Side-chain swaps in a nanobody designed against acyl carrier protein

The target was an acyl carrier protein from Bacillota.

Target sequence: MNNRELKEKILCSIEARLGLEHMEVVEEEYYDLPIFLNDDDEGVGLGLDSIDAIEIIIAIKEDFNVKIGDADMKILKNISSIAEFVGKKLGD

Starting nanobody, numbered sequentially rather than by an antibody scheme: QLQLVESGGGLVQAGGSLRLSCTASGSVLLMGWFRQGPGKEREFVAYIFIISGRTLYADSVKGRFTISRDNAKNTLYLQMNSLKSEDTAVYYCAARGVRYAMLVVWGKGTRVTVSS

Folding the sequences together gives this model.
Amino acid sequence: MNNRELKEKILCSIEARLGLEHMEVVEEEYYDLPIFLNDDDEGVGLGLDSIDAIEIIIAIKEDFNVKIGDADMKILKNISSIAEFVGKKLGD
Amino acid sequence: QLQLVESGGGLVQAGGSLRLSCTASGSVLLMGWFRQGPGKEREFVAYIFIISGRTLYADSVKGRFTISRDNAKNTLYLQMNSLKSEDTAVYYCAARGVRYAMLVVWGKGTRVTVSS
Repeated sequence: MNNRELKEKILCSIEARLGLEHMEVVEEEYYDLPIFLNDDDEGVGLGLDSIDAIEIIIAIKEDFNVKIGDADMKILKNISSIAEFVGKKLGD
Repeated sequence: QLQLVESGGGLVQAGGSLRLSCTASGSVLLMGWFRQGPGKEREFVAYIFIISGRTLYADSVKGRFTISRDNAKNTLYLQMNSLKSEDTAVYYCAARGVRYAMLVVWGKGTRVTVSS
């Protein structure tokens, strides 16, 4: 499975967990968008909040059998960072 | 918050042309068209990614349909040429906004009927 395929599977996993509809993305840059918006309301991003972070952790455990613990929370920056983490764990 | 309004559907004879429009109420990252024919699942037609301008087409419409965008009007177009009866469907505009890009927003759809 190549890196782009892993990113797409992670996106689908998160969408399914959050009950969101899927629309295939064609641009690699989408996977680098911040998952969470900060206080800057003019920012571009996925628009998720801290409650959604819990659902993301569950989705990754259920769909990839990869645990994201408290020490790993910084990897919830964007889908690319999650994919890097998951890819490393699956290669082990 | 983000809203999409489609227009341009109608009745057209096979071999004819139609142009669909979709106006977005806010800034978008990705826009596209989907369609649902009688008794069929909703299917992808075309995408445009706003930042890069890249486009993607379903194989069934390549060479016949052209997606384009007028950034000043925040409006997406679908030019449909050489229409066939199998193109009969409700056509839906869909988008991901620049904020809350996880959400897919859908228009209400515009009906296209291609008669023989």

All structures and outcomes described here came from computation, and none was measured in an experiment.

The first trial made the swap A101L in the nanobody, and the variant ranked far worse than the starting design. The alanine had rested against target L46, while its backbone formed hydrogen bonds with target Y30 and with the main chain of G45 and L46. With leucine there, no reliable complex could be modelled. A backbone held so close to the target probably left little room for a larger side chain. The starting sequence remained the working design.

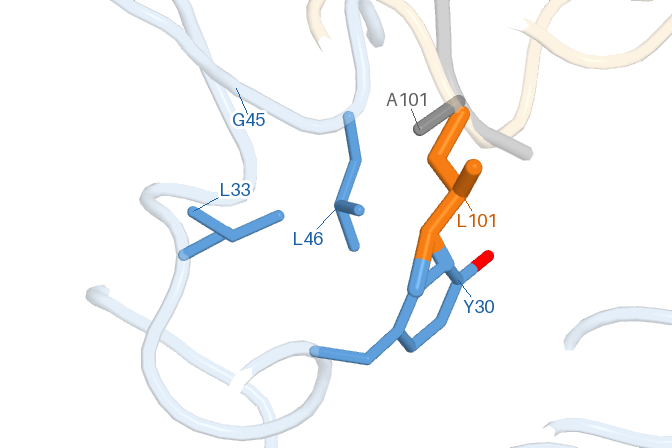
The A101L swap beside target Y30, L33, G45 and L46, with the old side chain in gray, the new one in orange and target residues in blue. Throughout, dashed lines are the polar contacts of just the one model drawn; the text follows the consensus of the predictions, so the two can differ.

Trial 2 combined F49P with R96L, and computed binding went down sharply. Binder F49 had lain against target V26 and E27. Binder R96 had formed a salt bridge with target E15, hydrogen bonds with Y30 and the M23 backbone, and packing contacts with M23, V25 and Y30. The variant had no dependable placement on the target. Proline can disrupt a framework strand, and leucine cannot make the polar bonds of arginine, so either swap could have been responsible.

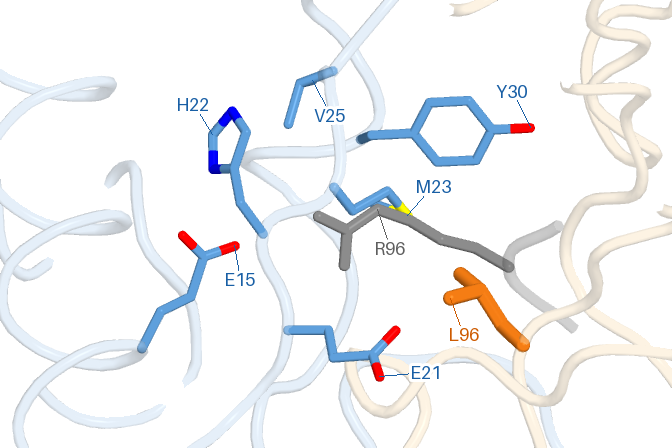
The R96L swap, with target residues including E15, M23, V25 and Y30.

Trial 3 tested R96M alone, which was far inferior by the score. Methionine retained much of the length and flexibility of arginine, but lacked the charged tip that had reached target E15, and the binding geometry became uncertain. Hydrophobic contact with target M23 and V25 was apparently not enough at this position.

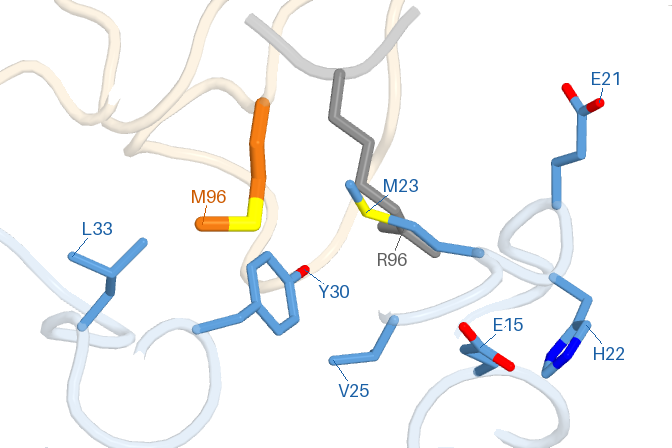
The R96M swap among target E15, M23, V25, Y30 and their neighbours.

In trial 4, Y100I left the ranking essentially unchanged. The tyrosine had packed against target L37 and G47 and made a main-chain hydrogen bond with G45, whereas isoleucine only grazed G45, L46 and G47. Binder A101 also lost its backbone bond to target L46, and binder V104 its contact with E21. Binder R99, however, took up the contact with L37, which may have offset these losses. The aromatic ring seemed dispensable, but the swap was not kept.

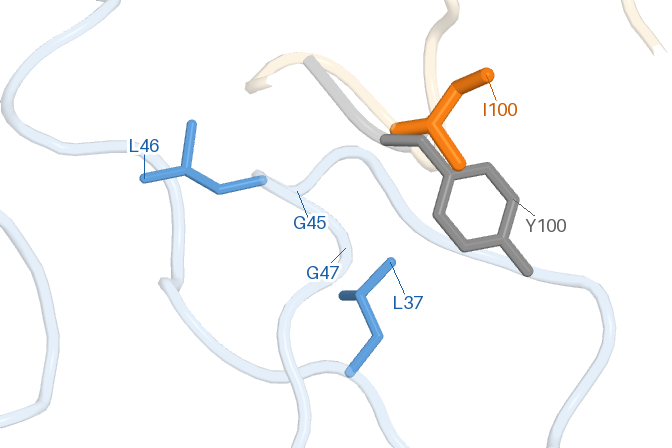
The Y100I swap next to target L37, G45, L46 and G47.

Trial 5 introduced R96K, which was predicted to boost binding. Lysine preserved the packing against target M23 and the hydrogen bond to Y30, but gave up the other contacts of the arginine, including the E15 salt bridge. Elsewhere, binder L29 gained contact with target Y30, and binder Y47 left M23 to lie against V26 and bond to its backbone. Set beside the methionine result, this suggested that a positively charged tip mattered more than the particular salt bridge, and that a slimmer one let neighbouring residues settle. The R96K variant became the working design.

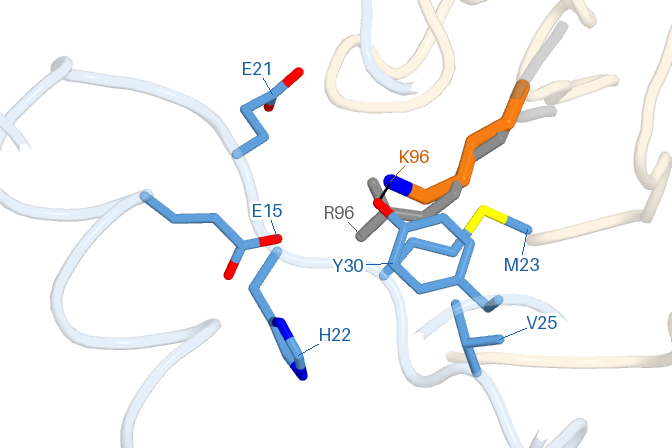
The R96K swap, shown with target E15, M23, V25, Y30 and nearby residues.

In trial 6, the swap K96L ranked far worse than the working design. Leucine could not reproduce the hydrogen bond from lysine to target Y30, and the nanobody no longer took up a well-defined position. As with methionine, a nonpolar side chain had replaced a basic one, a change that plausibly suited this acidic target poorly.

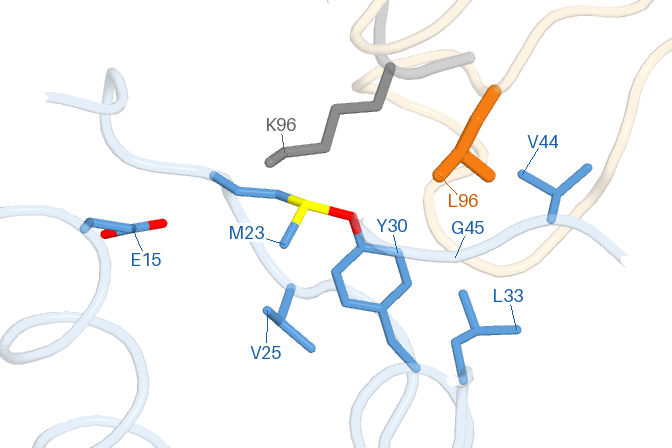
The K96L swap, with surrounding target residues including E15, M23, V25 and Y30.

Trial 7 made the swap R54T, and computed binding went up. The arginine had formed a salt bridge with target E27. Threonine still touched E27 without pairing with its charge, and binder Y47 gained a hydrogen bond to the same glutamate. Salt bridges made by flexible side chains often yield little once the costs of desolvation and immobilization are paid, and the shorter residue may have freed E27 to engage Y47. R54T joined R96K in the working design.

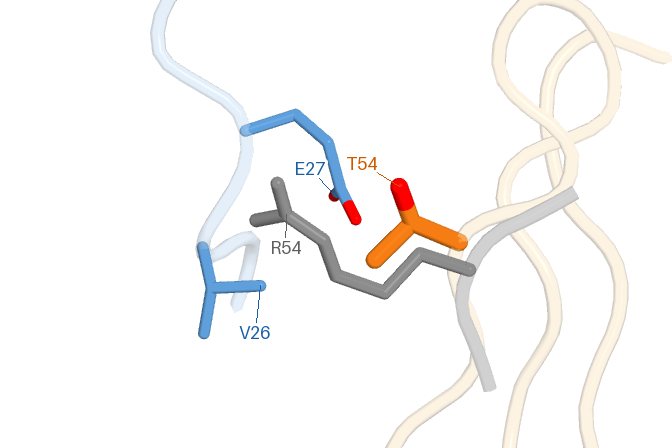
The R54T swap beside target V26 and E27.

Trial 8 paired I51L with L56Y, and the result was about level with the working design by the score. Neither residue at binder position 51 made a lasting contact with the target. At position 56, tyrosine maintained the leucine's packing against target V26 and added a hydrogen bond to E27, while binder T54 lost touch with E27. One contact with the glutamate appeared to have been traded for another, and the pair was not carried forward.

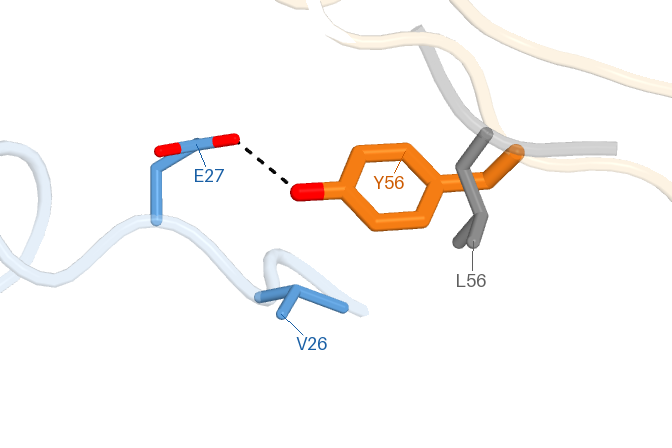
The L56Y swap with target V26 and E27.

In trial 9, M102S was predicted to diminish binding greatly. The methionine had nestled among target I14, L20, L46 and L48, with its main chain hydrogen-bonded to that of L46. The serine variant yielded no trustworthy model of the complex. A short, polar side chain presumably could not fill this hydrophobic pocket.

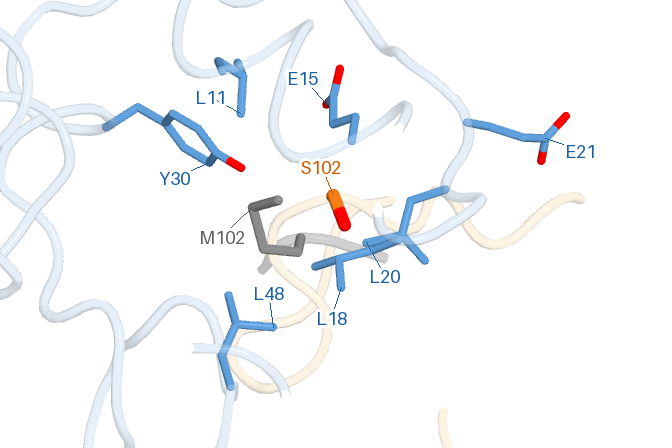
The M102S variant laid onto the earlier design's pose, near target L11, E15, L18, L20 and L48.

Trial 10 tested L29V, and the variant was far inferior by the score. The leucine had leaned on target Y30, whereas valine made only a glancing contact with V44. The hydrogen bond between binder Y47 and target E27 also disappeared. Although both side chains are aliphatic, valine is shorter and branches closer to the backbone, so it probably lacked the reach to meet Y30.

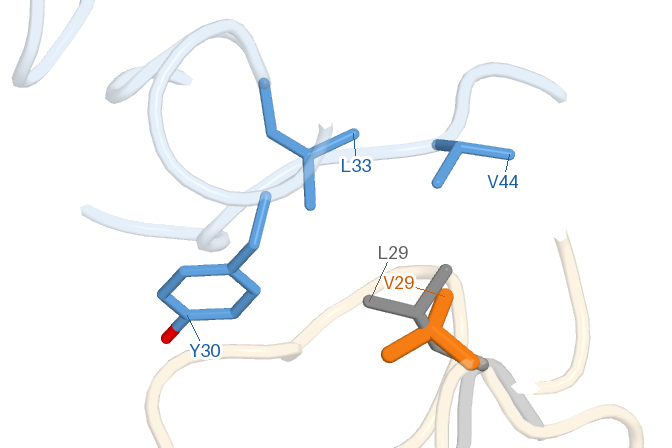
The L29V swap near target Y30, L33 and V44.

With T54Y in trial 11, computed binding went down. The tyrosine lay against target V26, where the threonine had touched E27, and the glutamate exchanged its hydrogen bond with binder Y47 for one with binder S52. That bond to S52 had also been present in the starting design, with arginine at position 54. Large residues here thus seemed to keep E27 from Y47, and threonine was retained.

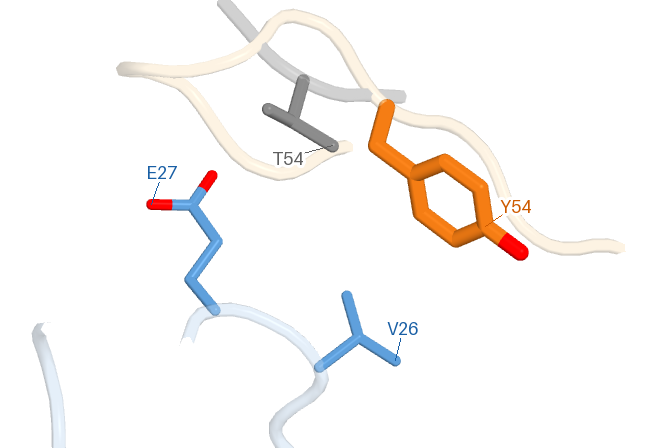
The T54Y swap alongside target V26 and E27.

Trial 12 combined F49L with M102D and ranked far worse. Binder F49 had packed against target E27 and E29, and binder M102 had occupied the hydrophobic pocket, but the variant could not be placed with any certainty. Burying aspartate among aliphatic residues would be costly, and leucine offered less surface than the phenyl ring. The trial did not separate these effects.

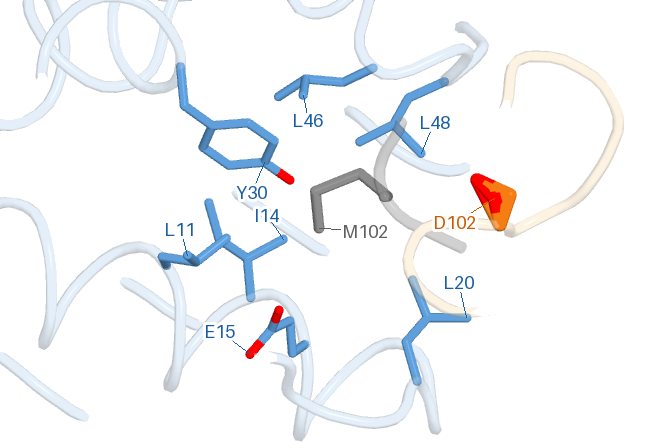
The variant carrying M102D superimposed on the earlier design's pose, with target I14, E15, L20, L46 and L48 among the residues drawn.

The swap in trial 13, A101Y, was predicted to diminish binding severely. The close backbone pairing of the alanine with target G45 and L46 gave way to a poorly defined complex. An aromatic side chain had now fared like the aliphatic leucine, which pointed to bulk as the likely obstacle.

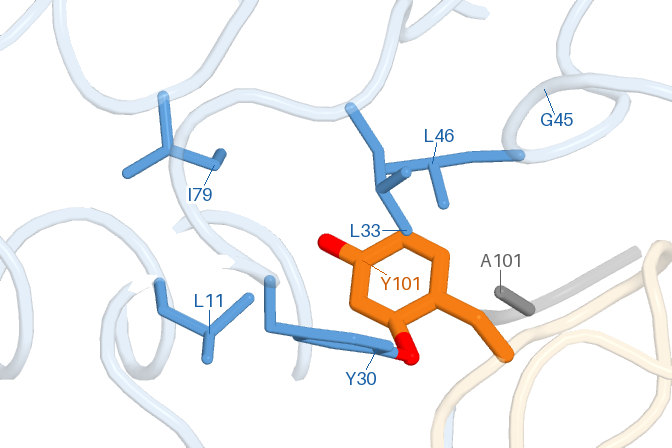
The A101Y swap among target L11, Y30, L33, G45, L46 and I79.

Trial 14 introduced Y47K, and computed binding went down steeply. The tyrosine had covered target V26 and E27 while hydrogen-bonding to E27 and the V26 backbone. Lysine touched only E24. Binder L29 and T54 lost their contacts with target Y30 and E27, respectively, and new contacts from binder S52 to E27 and from binder R99 to D41 did not compensate. Even beside target glutamates, a positive charge seemed a poor substitute for a ring that could both pack and hydrogen-bond.

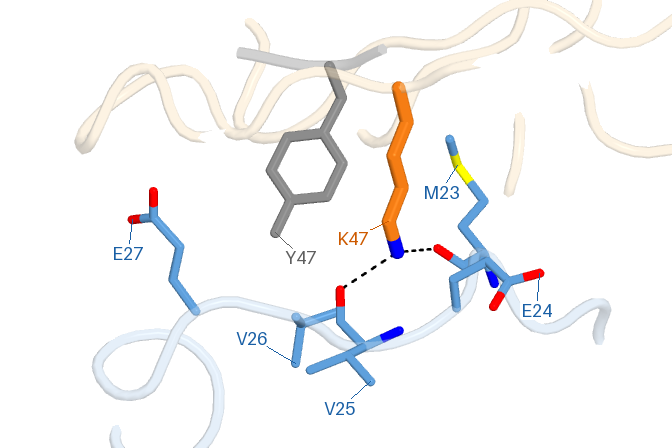
The Y47K swap along the target segment from M23 to E27.

In trial 15, M102R was far inferior by the score. The contacts of methionine with target I14, L20, L46 and L48 were replaced by no convincing binding mode. Arginine had the length that serine lacked, so the result suggested that the pocket also needed a nonpolar occupant.

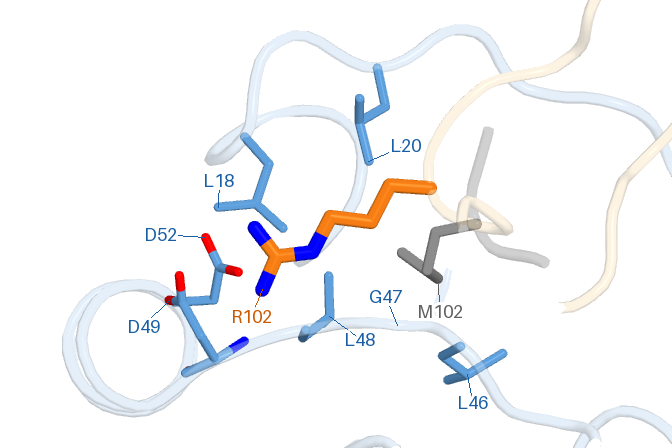
The M102R variant overlaid on the earlier design's pose, near target L20, L46, L48, D49 and D52.

Trial 16 paired I51L with G97P, and the combination was predicted to boost binding greatly. Neither position made a persistent contact with the target before or after the swaps. Binder R99, however, gained a hydrogen bond to the backbone of target N38 and a main-chain bond with G47. Binder L30 and T54 lost contact with target M23 and E27, respectively, and binder K96 lost its hydrogen bond to Y30. Replacing flexible glycine with proline may have stiffened the nanobody's third binding loop in a shape that suited the target. I51L had brought no evident gain alongside L56Y, but neither I51L nor G97P was tested alone, so the credit belonged to the pair. Both were kept.

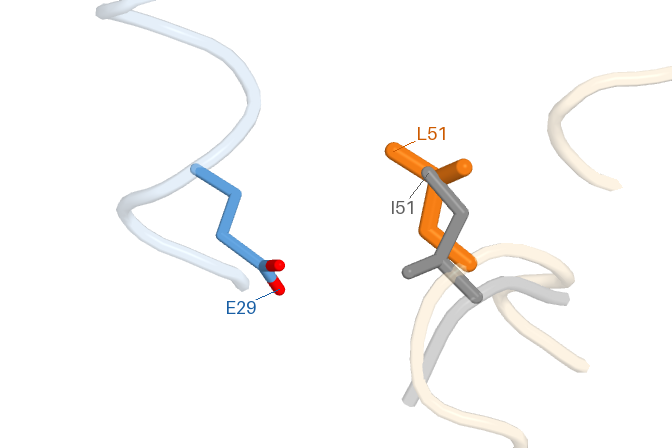
The I51L swap, shown with target E29.

The best design overall carried I51L, R54T, R96K and G97P. It ranked far better than the start, and its interface was predicted with confidence.

Final sequence: QLQLVESGGGLVQAGGSLRLSCTASGSVLLMGWFRQGPGKEREFVAYIFILSGTTLYADSVKGRFTISRDNAKNTLYLQMNSLKSEDTAVYYCAAKPVRYAMLVVWGKGTRVTVSS

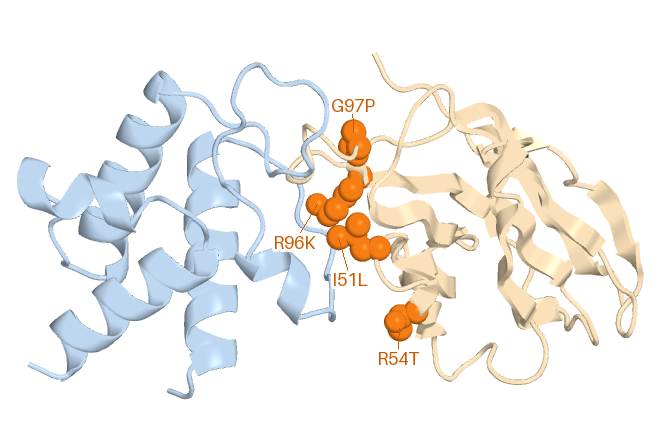
The whole final complex, with the target in pale blue, the binder in pale orange and the side chains that differ from the start as orange spheres.

Taken together, the predictions favored a binder whose residues 98 to 102 ran closely along the target loop from V44 to L48, secured by backbone hydrogen bonds. Within that stretch they favored a small alanine at 101 and a hydrophobic methionine at 102, reaching toward target I14, L20, L46 and L48, while position 100 tolerated the loss of its ring. At binder position 96, beside target M23 and Y30, they preferred a basic residue, with lysine ahead of arginine. They also favored leucine at 29 to reach target Y30, tyrosine at 47 and a compact threonine at 54 around target E27, and proline at 97 together with leucine at 51. They disfavored bulk at 101 or 54, polar or charged residues at 102, nonpolar residues at 96, a shorter side chain at 29 and lysine at 47. Binder F49 was replaced only in paired swaps, both of which ranked far worse, so retaining it was the cautious choice.